# Side-chain replacements in a nanobody against a crystallin-related protein

A phenylalanine on a β-strand, with a valine and an isoleucine on nearby strands, marks this site on a beta/gamma crystallin-related protein from an unclassified Microcoleus. The binder is a 118-residue nanobody. All structures and binding effects described here are predicted by computation, and none is measured.

Target, possibly one domain of the protein: MPPASPVTPIPVVAELYSAVNYGGRKLIIFEDVDNLGTYSAYDNLTSSVKVFAGPNYTPGDKIRLYDTFSGSGAYIELEPGEYPDLAKSHTFANKTSSTRFIKA

Starting binder: EVQLVESGGGLVQPGGSLRLSCTASGMDITDLLLGWYRQAPGNQRELAATITNLGTTYYADSVKGRFTISRDKNTVYLQMNSLKPEDTAVYYCHLLELLGGLGLRQYWGQGTQVTVSS

This is the structural model for those sequences.
């Protein structure tokens, strides 16, 4: 029998870009990151973001971007959507050091 | 047309090792999320491991330290060491494609049986 279609347990996926308008380097994440510096020195580089509703998405699920390591400090929250310029929309370009995926 | 072909399953004794392979054809998988899921009889399909375009890995707690996911060109691998009877399942290759307009597309392999039996 063909297998049932399973629910992939990924509520949100984010693409973090190092330049505005989805330019520069792209980092794809779907789990909390305590230190973006461990990913090819990605600390303080995020300037634009795409946030995807994953297969297991529930409305209100989101990613939180923190300006300090280990989910601390000031933060912004992004629901699924396109964010081409975090400096203009959130005053948060080149600040992100850690991430948290928040369940609604 | 995209096709996923899994291989490397089989029967193995407890404590043994197997290496699963999944080769994609008809697309470049460089920027996709790649993973392995498994489904034991009577259970829901569960994630075993995933790997991102930059090599970041995630493992279910039940396999952490024993399984290793890796990728090379259009192939994703799952090295399974120290196998236990509870690892018996059909293992499915999974690709997640991130599309423009925030779309997602999933691709599933046909599955390969892994049986761990004394």
């Amino acid at each position: 029998m063909p297998p049932a279609s399973p629910v992939t347990p990924i509520p949100v996926v984010a693409e973090l870009y190092s330049a505005v308008n989805y330019g520069g380097r792209k980092l794809i994440i779907f789990e909390d990151v305590d230190n973006l510096g461990t990913y090819s020195a990605y600390d303080n580089l995020t300037s634009s973001v795409k946030v995807f509703a994953g297969p297991n998405y529930t409305p209100g699920d989101k990613i939180r971007l923190y300006d300090t390591f280990s989910g601390s400090g000031a933060y912004i929250e992004l629901e699924p959507g396109e964010y081409p310029d975090l400096a203009k929309s959130h005053t948060f370009a080149n600040k992100t050091s850690s991430t948290r995926f928040i369940k609604a | 047309e995209v096709q996923l072909v899994e291989s490397g399953g089989g029967l193995v004794q407890p404590g043994g090792s197997l290496r699963l392979s999944c080769t994609a054809s008809g697309m470049d998988i460089t920027d996709l999320l790649l993973g392995w899921y498994r489904q034991a009889p009577g259970n829901q399909r569960e994630l075993a491991a995933t790997i991102t375009n930059l090599g970041t890995t995630y493992y279910a707690d039940s396999v952490k330290g024993r399984f290793t996911i890796s990728r090379d060109k259009n192939t994703v691998y799952l090295q399974m060491n120290s196998l236990k009877p509870e690892d018996t399942a059909v293992y499915y290759c999974h690709l997640l494609e991130l599309l423009g307009g925030l779309g997602l597309r999933q691709y599933w392999g046909q599955g390969t049986q892994v049986t761990v039996s004394s």

Numbering is sequential along each chain rather than by an antibody scheme. Initially, the binder's CDR3 loop covers target F52, CDR1 and CDR2 lie around target L27 to E31, and the framework meets the target's proline-rich N-terminus. Each variant is built on and compared with the template, the best design so far, and only improvements are carried forward.

## 1. Y58K and L102F

The binder is changed by Y58K and L102F, and predicted binding is impaired. K58 in CDR2 adds a salt bridge to target E31. In CDR3, however, L102 packs against target K50, F52, G81 and E82, whereas phenylalanine keeps only G81. The lost packing may outweigh the new charge pair.

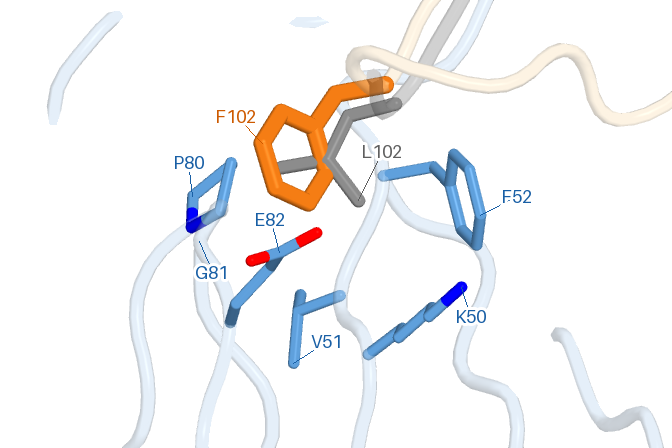
L102F near target K50, F52, G81 and E82, with the old side chain gray, the new one orange and target residues blue. Here and below, any dashes link polar atoms that lie close in one sampled model; some don't hold up in repeat predictions, and the text doesn't count them.

## 2. Y58F, L98Y and G103E

With Y58F, L98Y and G103E, predicted affinity is sharply down. No reliable pose emerges. In the template, Y58 meets target E31, G103 grazes target F52, and L98 sits among target V13, E15, I28 and F52, where tyrosine may be too bulky.

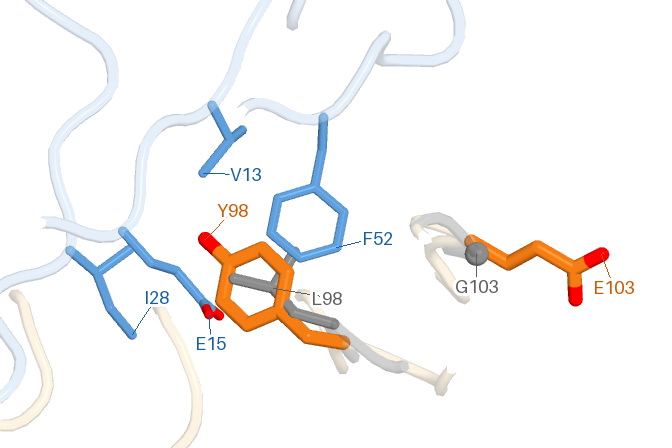
L98Y and G103E with target V13, E15, I28 and F52.

## 3. Y58E and L96V

The computed change in binding for Y58E and L96V is an increase. Position 58 gives up its contact with target E31, and position 96 in CDR3 remains marginal, so neither explains the gain directly. The pose shifts: binder D31 reaches target I28, and framework Y37 trades its earlier packing for contact with target P6 and a hydrogen bond to T8. This variant becomes the template.

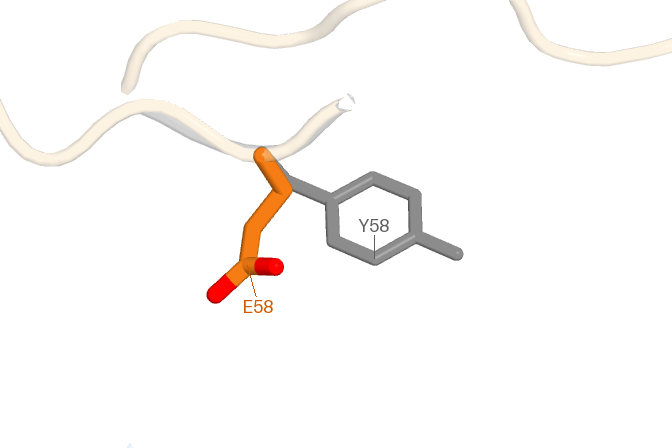
Y58E, with the old binder laid onto the new pose and no target residue close enough to draw.

## 4. N53Y and L104W

The bottom line on N53Y and L104W is much poorer predicted binding. In the template, N53 hydrogen-bonds to the backbone of target I28, and L104 lies against target G54 and P55. Large rings may crowd either spot, but the variant's pose is too uncertain to tell.

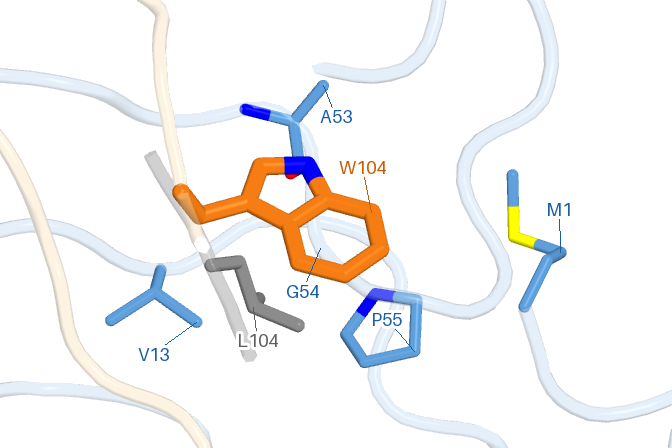
L104W beside target V13, G54 and P55.

## 5. L32H and G103V

Introducing L32H and G103V severely impairs predicted binding. The original residues only brush target F30 and F52, respectively, and the variant has no dependable pose, so contacts offer little explanation. CDR3 may need the backbone freedom of glycine.

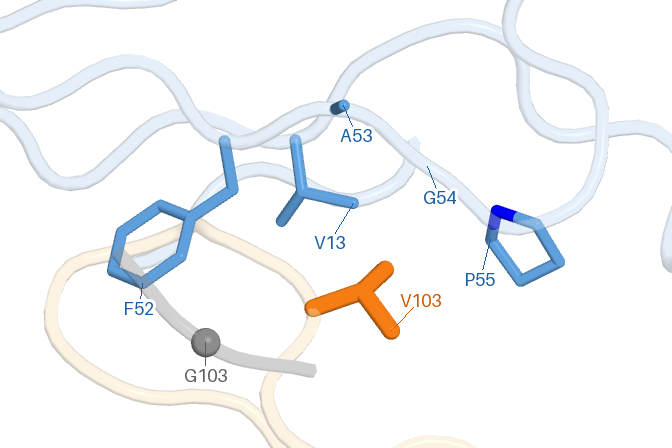
G103V laid onto the template's pose near target F52, G54 and P55.

## 6. N53M and L54F

For N53M and L54F, modelled affinity falls steeply. The binder cannot be placed with confidence. Methionine lacks the amide with which asparagine can bond to the target backbone, and phenylalanine may fit poorly where L54 meets target E31 and Y39.

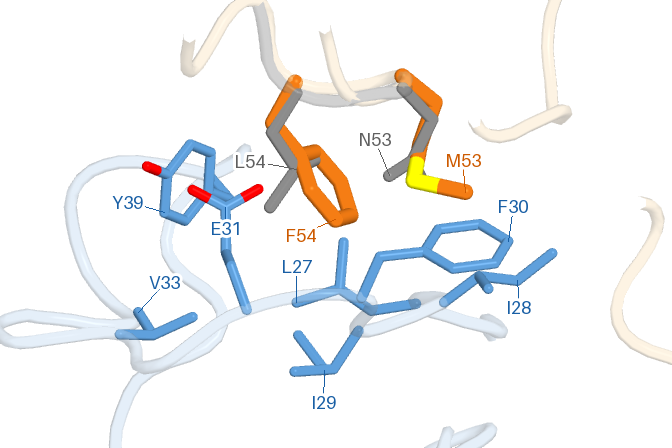
N53M and L54F laid onto the template's pose near target I28, F30, E31 and Y39.

## 7. N53H and V96L

The predicted effect of N53H and V96L is a decrease in binding. H53 packs on target I28 but loses the backbone hydrogen bond and the contact with target F30. With the original leucine back at 96, the pose shifts, the D31 and Y37 contacts gained in variant 3 disappear, and binder E58 approaches the like-charged target E31.

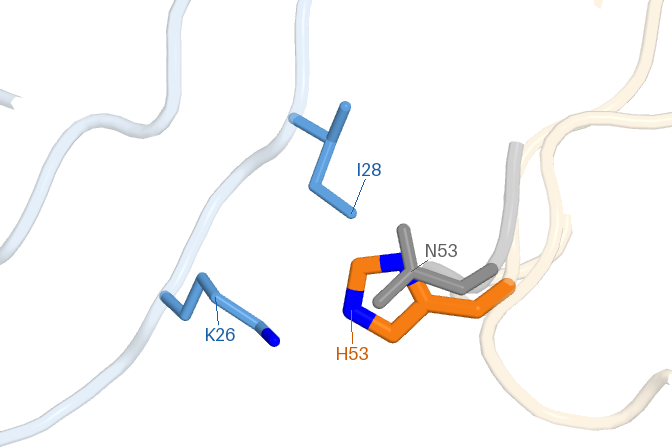
N53H near target K26 and I28, with the old binder laid onto the new pose.

## 8. D31V, T56V and L104Q

Together, D31V, T56V and L104Q give far poorer predicted binding. No convincing pose is found. Valine removes the charge from D31, beside target I28, and the hydroxyl that lets T56 bond to target E31. Glutamine puts a polar group where leucine covers target G54 and P55.

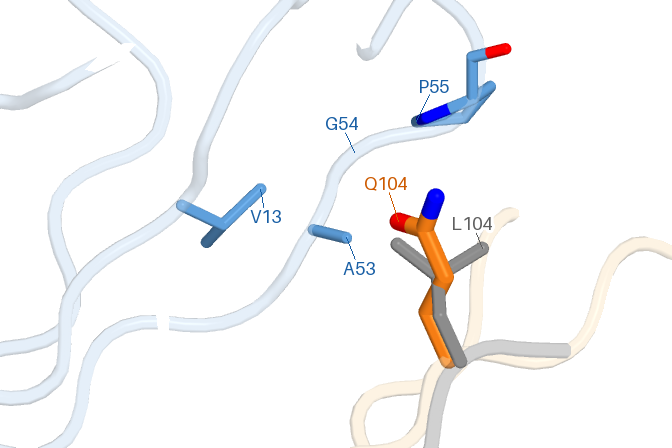
L104Q laid onto the template's pose beside target G54 and P55.

## 9. L33I and L99D

The binder receives L33I and L99D, and a large predicted impairment follows. The pose is unresolved. Isoleucine branches closer to the backbone than L33, which packs on target I10 and F30, while aspartate brings charge to the edge of target F52. Either could disturb nonpolar packing.

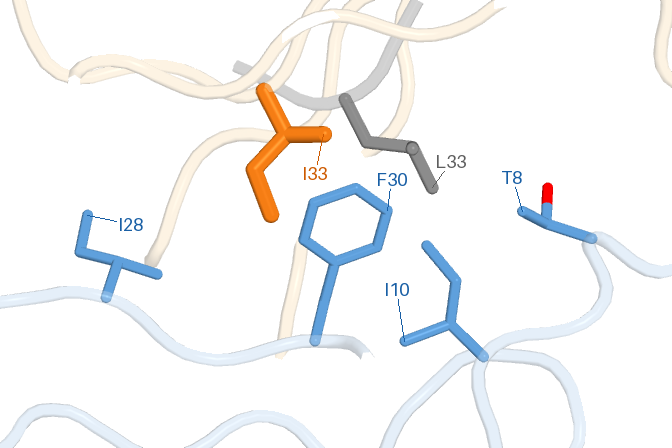
L33I with target I10, I28 and F30.

## 10. T52F, T56S and Q106Y

With T52F, T56S and Q106Y, predicted affinity is up. Binder F52 gives up a hydrogen bond to target E31 but adds packing on target F30, while S56 preserves its own bond to E31. Y106 loses glutamine's bond to target T8 and packs on target P2, P3 and P55, whose rings suit an aromatic partner.

As the pose shifts, binder E58 takes over from Y37 in bonding to target T8, and framework L47 replaces Y37 and R45 against target P6. This variant becomes the template.

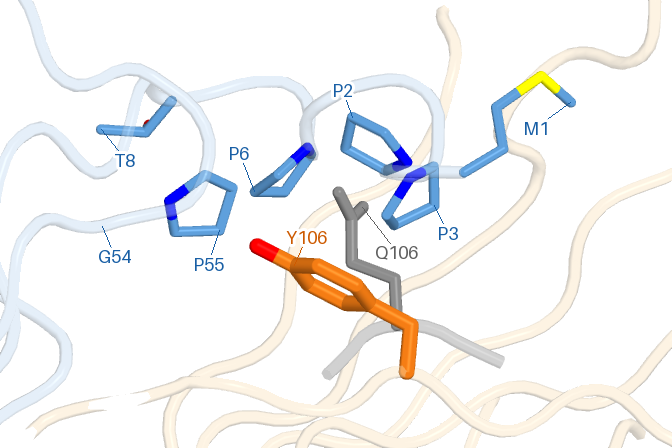
Q106Y with target P2, P3, T8 and P55.

## 11. L33D, L98M and L102F

The computed change for L33D, L98M and L102F is a large decrease in binding. No trustworthy pose remains. All three leucines pack around target F30 or F52, and a charge against F30 is plausibly costly. L102F also loses packing in variant 1, though neither variant isolates it.

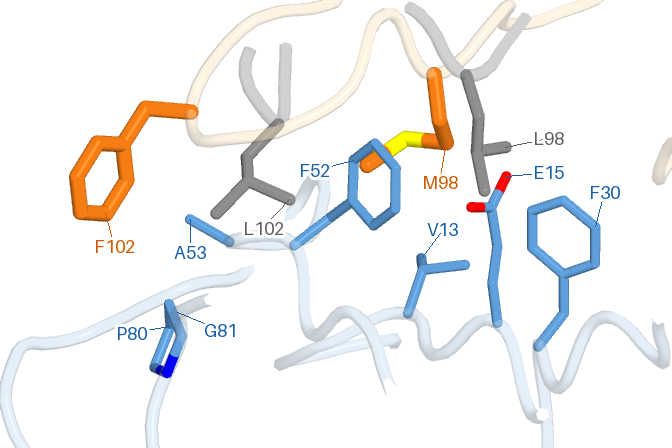
L98M and L102F laid onto the template's pose near target V13, E15, F30 and F52.

## 12. D31E, L54Y and Y106H

The net result of D31E, L54Y and Y106H is poorer predicted binding. Binder position 31 stays peripheral, and Y54 extends its reach from target Y39 to L27 and S40. H106 exchanges the target prolines for M1, and framework W108 leaves target P3. These losses may outweigh the gains at 54.

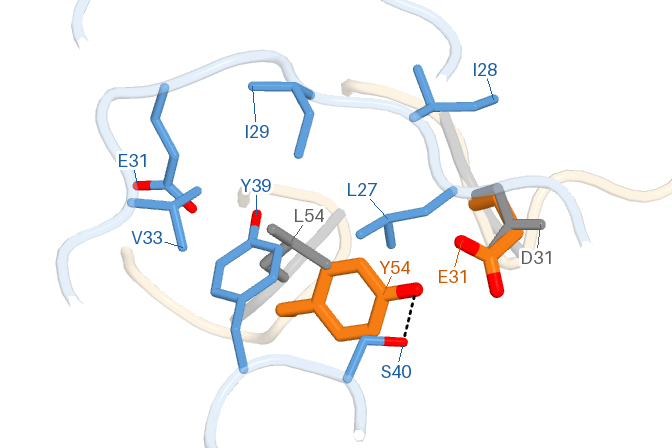
L54Y and D31E near target L27, I28, Y39 and S40.

## 13. L54E, L102G and Y106E

Replacements L54E, L102G and Y106E greatly impair modelled binding. The pose is undetermined. Glycine removes the side chain covering target K50 and F52, and glutamates replace residues that pack on target Y39 and the prolines. Target E31 may also repel E54.

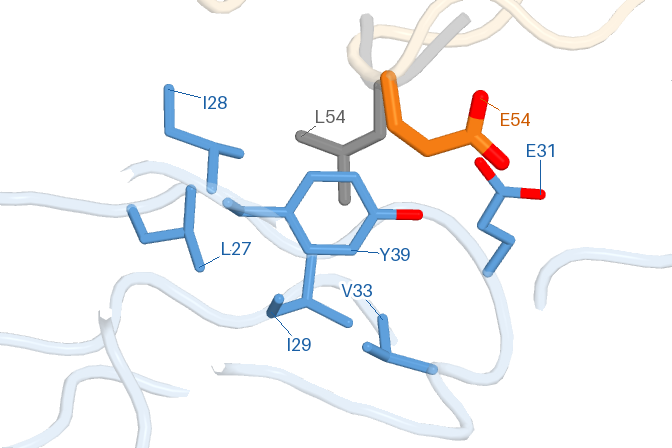
L54E laid onto the template's pose near target L27, E31 and Y39.

## 14. F52T and Y106Q

On reverting with F52T and Y106Q, predicted affinity goes down. T52 regains its bond to target E31 but leaves target F30, and Q106 keeps only target P55. The pose shifts, and the L47 and E58 contacts with the target's N-terminus are lost. T56S alone therefore does not reproduce the gain of variant 10.

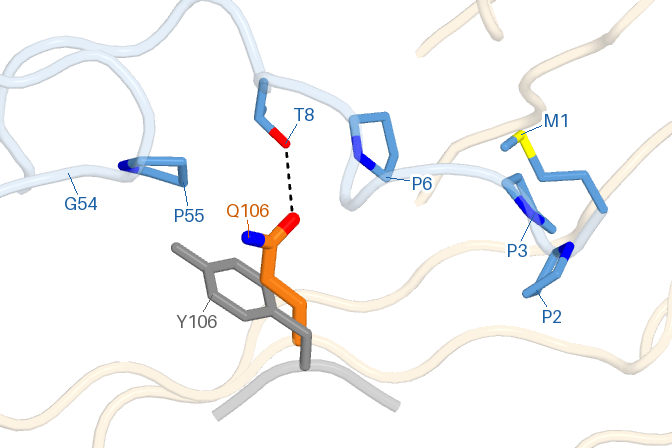
Y106Q with target P2, P3 and P55.

## 15. F52T and N53P

For F52T and N53P, the predicted change is an increase in binding. T52 now both bonds to target E31 and packs on target F30. P53 gives up the backbone hydrogen bond but packs on target I28 and F30, perhaps also stiffening CDR2. Binder D31 gains a salt bridge to target K26, and L54 reaches target L27.

Since F52T is common to both, this result suggests that Y106Q contributes to the loss in variant 14. The new variant becomes the template.

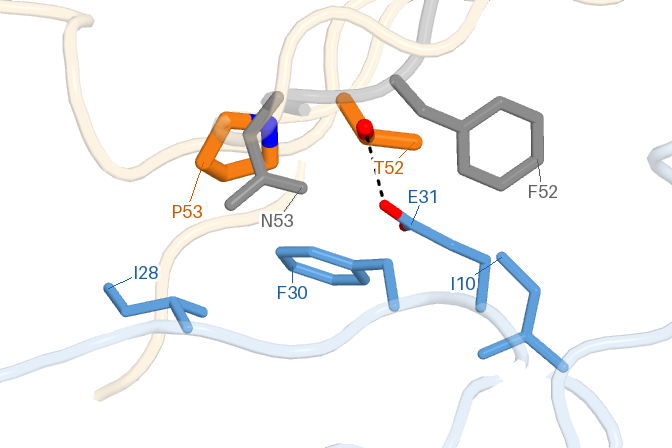
F52T and N53P with target I28, F30 and E31.

## 16. T30S, E97R and G103R

The outcome of T30S, E97R and G103R is much poorer predicted binding. Binder positions 30 and 97 make no stable target contact before or after, and 103 still only skims target F52. The losses lie elsewhere: L47 leaves target P6 and V7, and T52 leaves target F30.

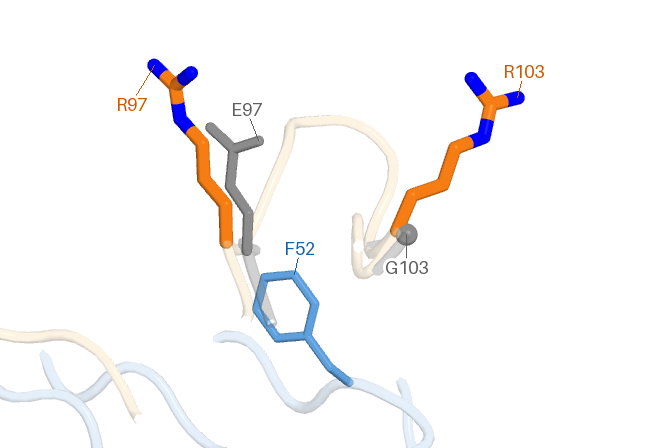
E97R and G103R with target F52.

## 17. D31P, L54N and G103R

The binder is altered by D31P, L54N and G103R, with severe impairment of predicted binding. P31 cannot form the salt bridge to target K26, and N54 keeps target Y39 but loses L27 and E31. R103 remains marginal, the pose shifts, and the same L47 and T52 contacts are lost.

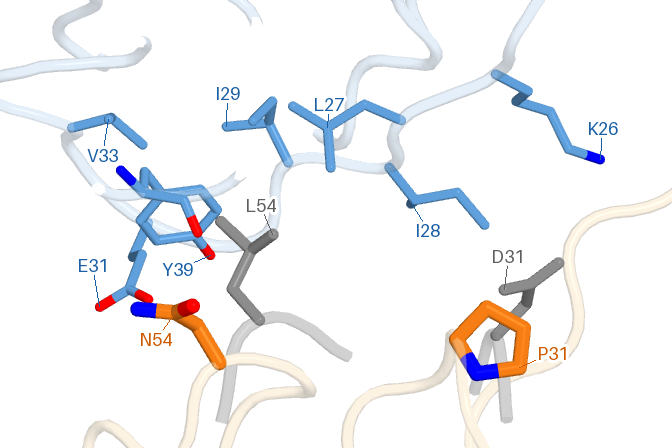
D31P and L54N near target K26, L27, E31 and Y39.

## 18. T30S and G103R

With T30S and G103R, computed affinity drops sharply. Neither residue gains a contact. In the shifted pose, Y37 bonds to target T8, but the D31 salt bridge and L47 packing are lost. G103R is common to all three variants that lose this packing from the current template, suggesting an indirect effect through CDR3 shape, although it is never tested alone.

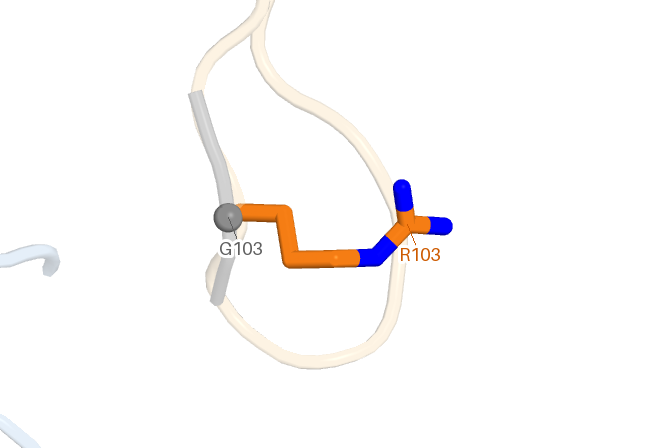
G103R, with no target residue close enough to draw.

## What the target wants from a binder

Variant 15 is the best design overall. It carries N53P, T56S, Y58E, L96V and Q106Y, has a confidently modelled interface, and is predicted to bind far better than the start.

Final binder: EVQLVESGGGLVQPGGSLRLSCTASGMDITDLLLGWYRQAPGNQRELAATITPLGSTEYADSVKGRFTISRDKNTVYLQMNSLKPEDTAVYYCHLVELLGGLGLRYYWGQGTQVTVSS

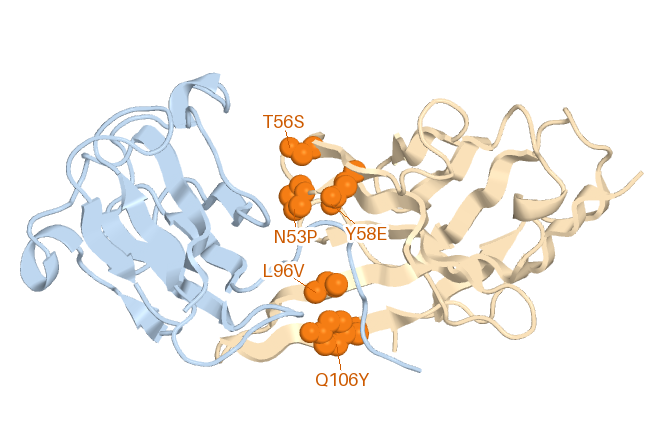
The final complex, with the target pale blue, the binder pale orange and side chains that differ from the start as orange spheres.

The predictions favor leucines at binder positions 98, 102 and 104 around target F52, with L33 and a compact P53 against target F30. On the polar side, they favor small hydroxyl residues at 52 and 56 for target E31, and aspartate at 31 for target K26. L54 covers target L27 and Y39, and tyrosine at 106 meets target P55. Binder Y37, L47 and E58 hold the target's N-terminus from A4 to T8.

The predictions disfavor replacing the interface leucines with aromatic, polar or charged residues, adding bulk at 53, or giving G103 a side chain. Because every variant combines replacements, these preferences for individual positions remain inferences.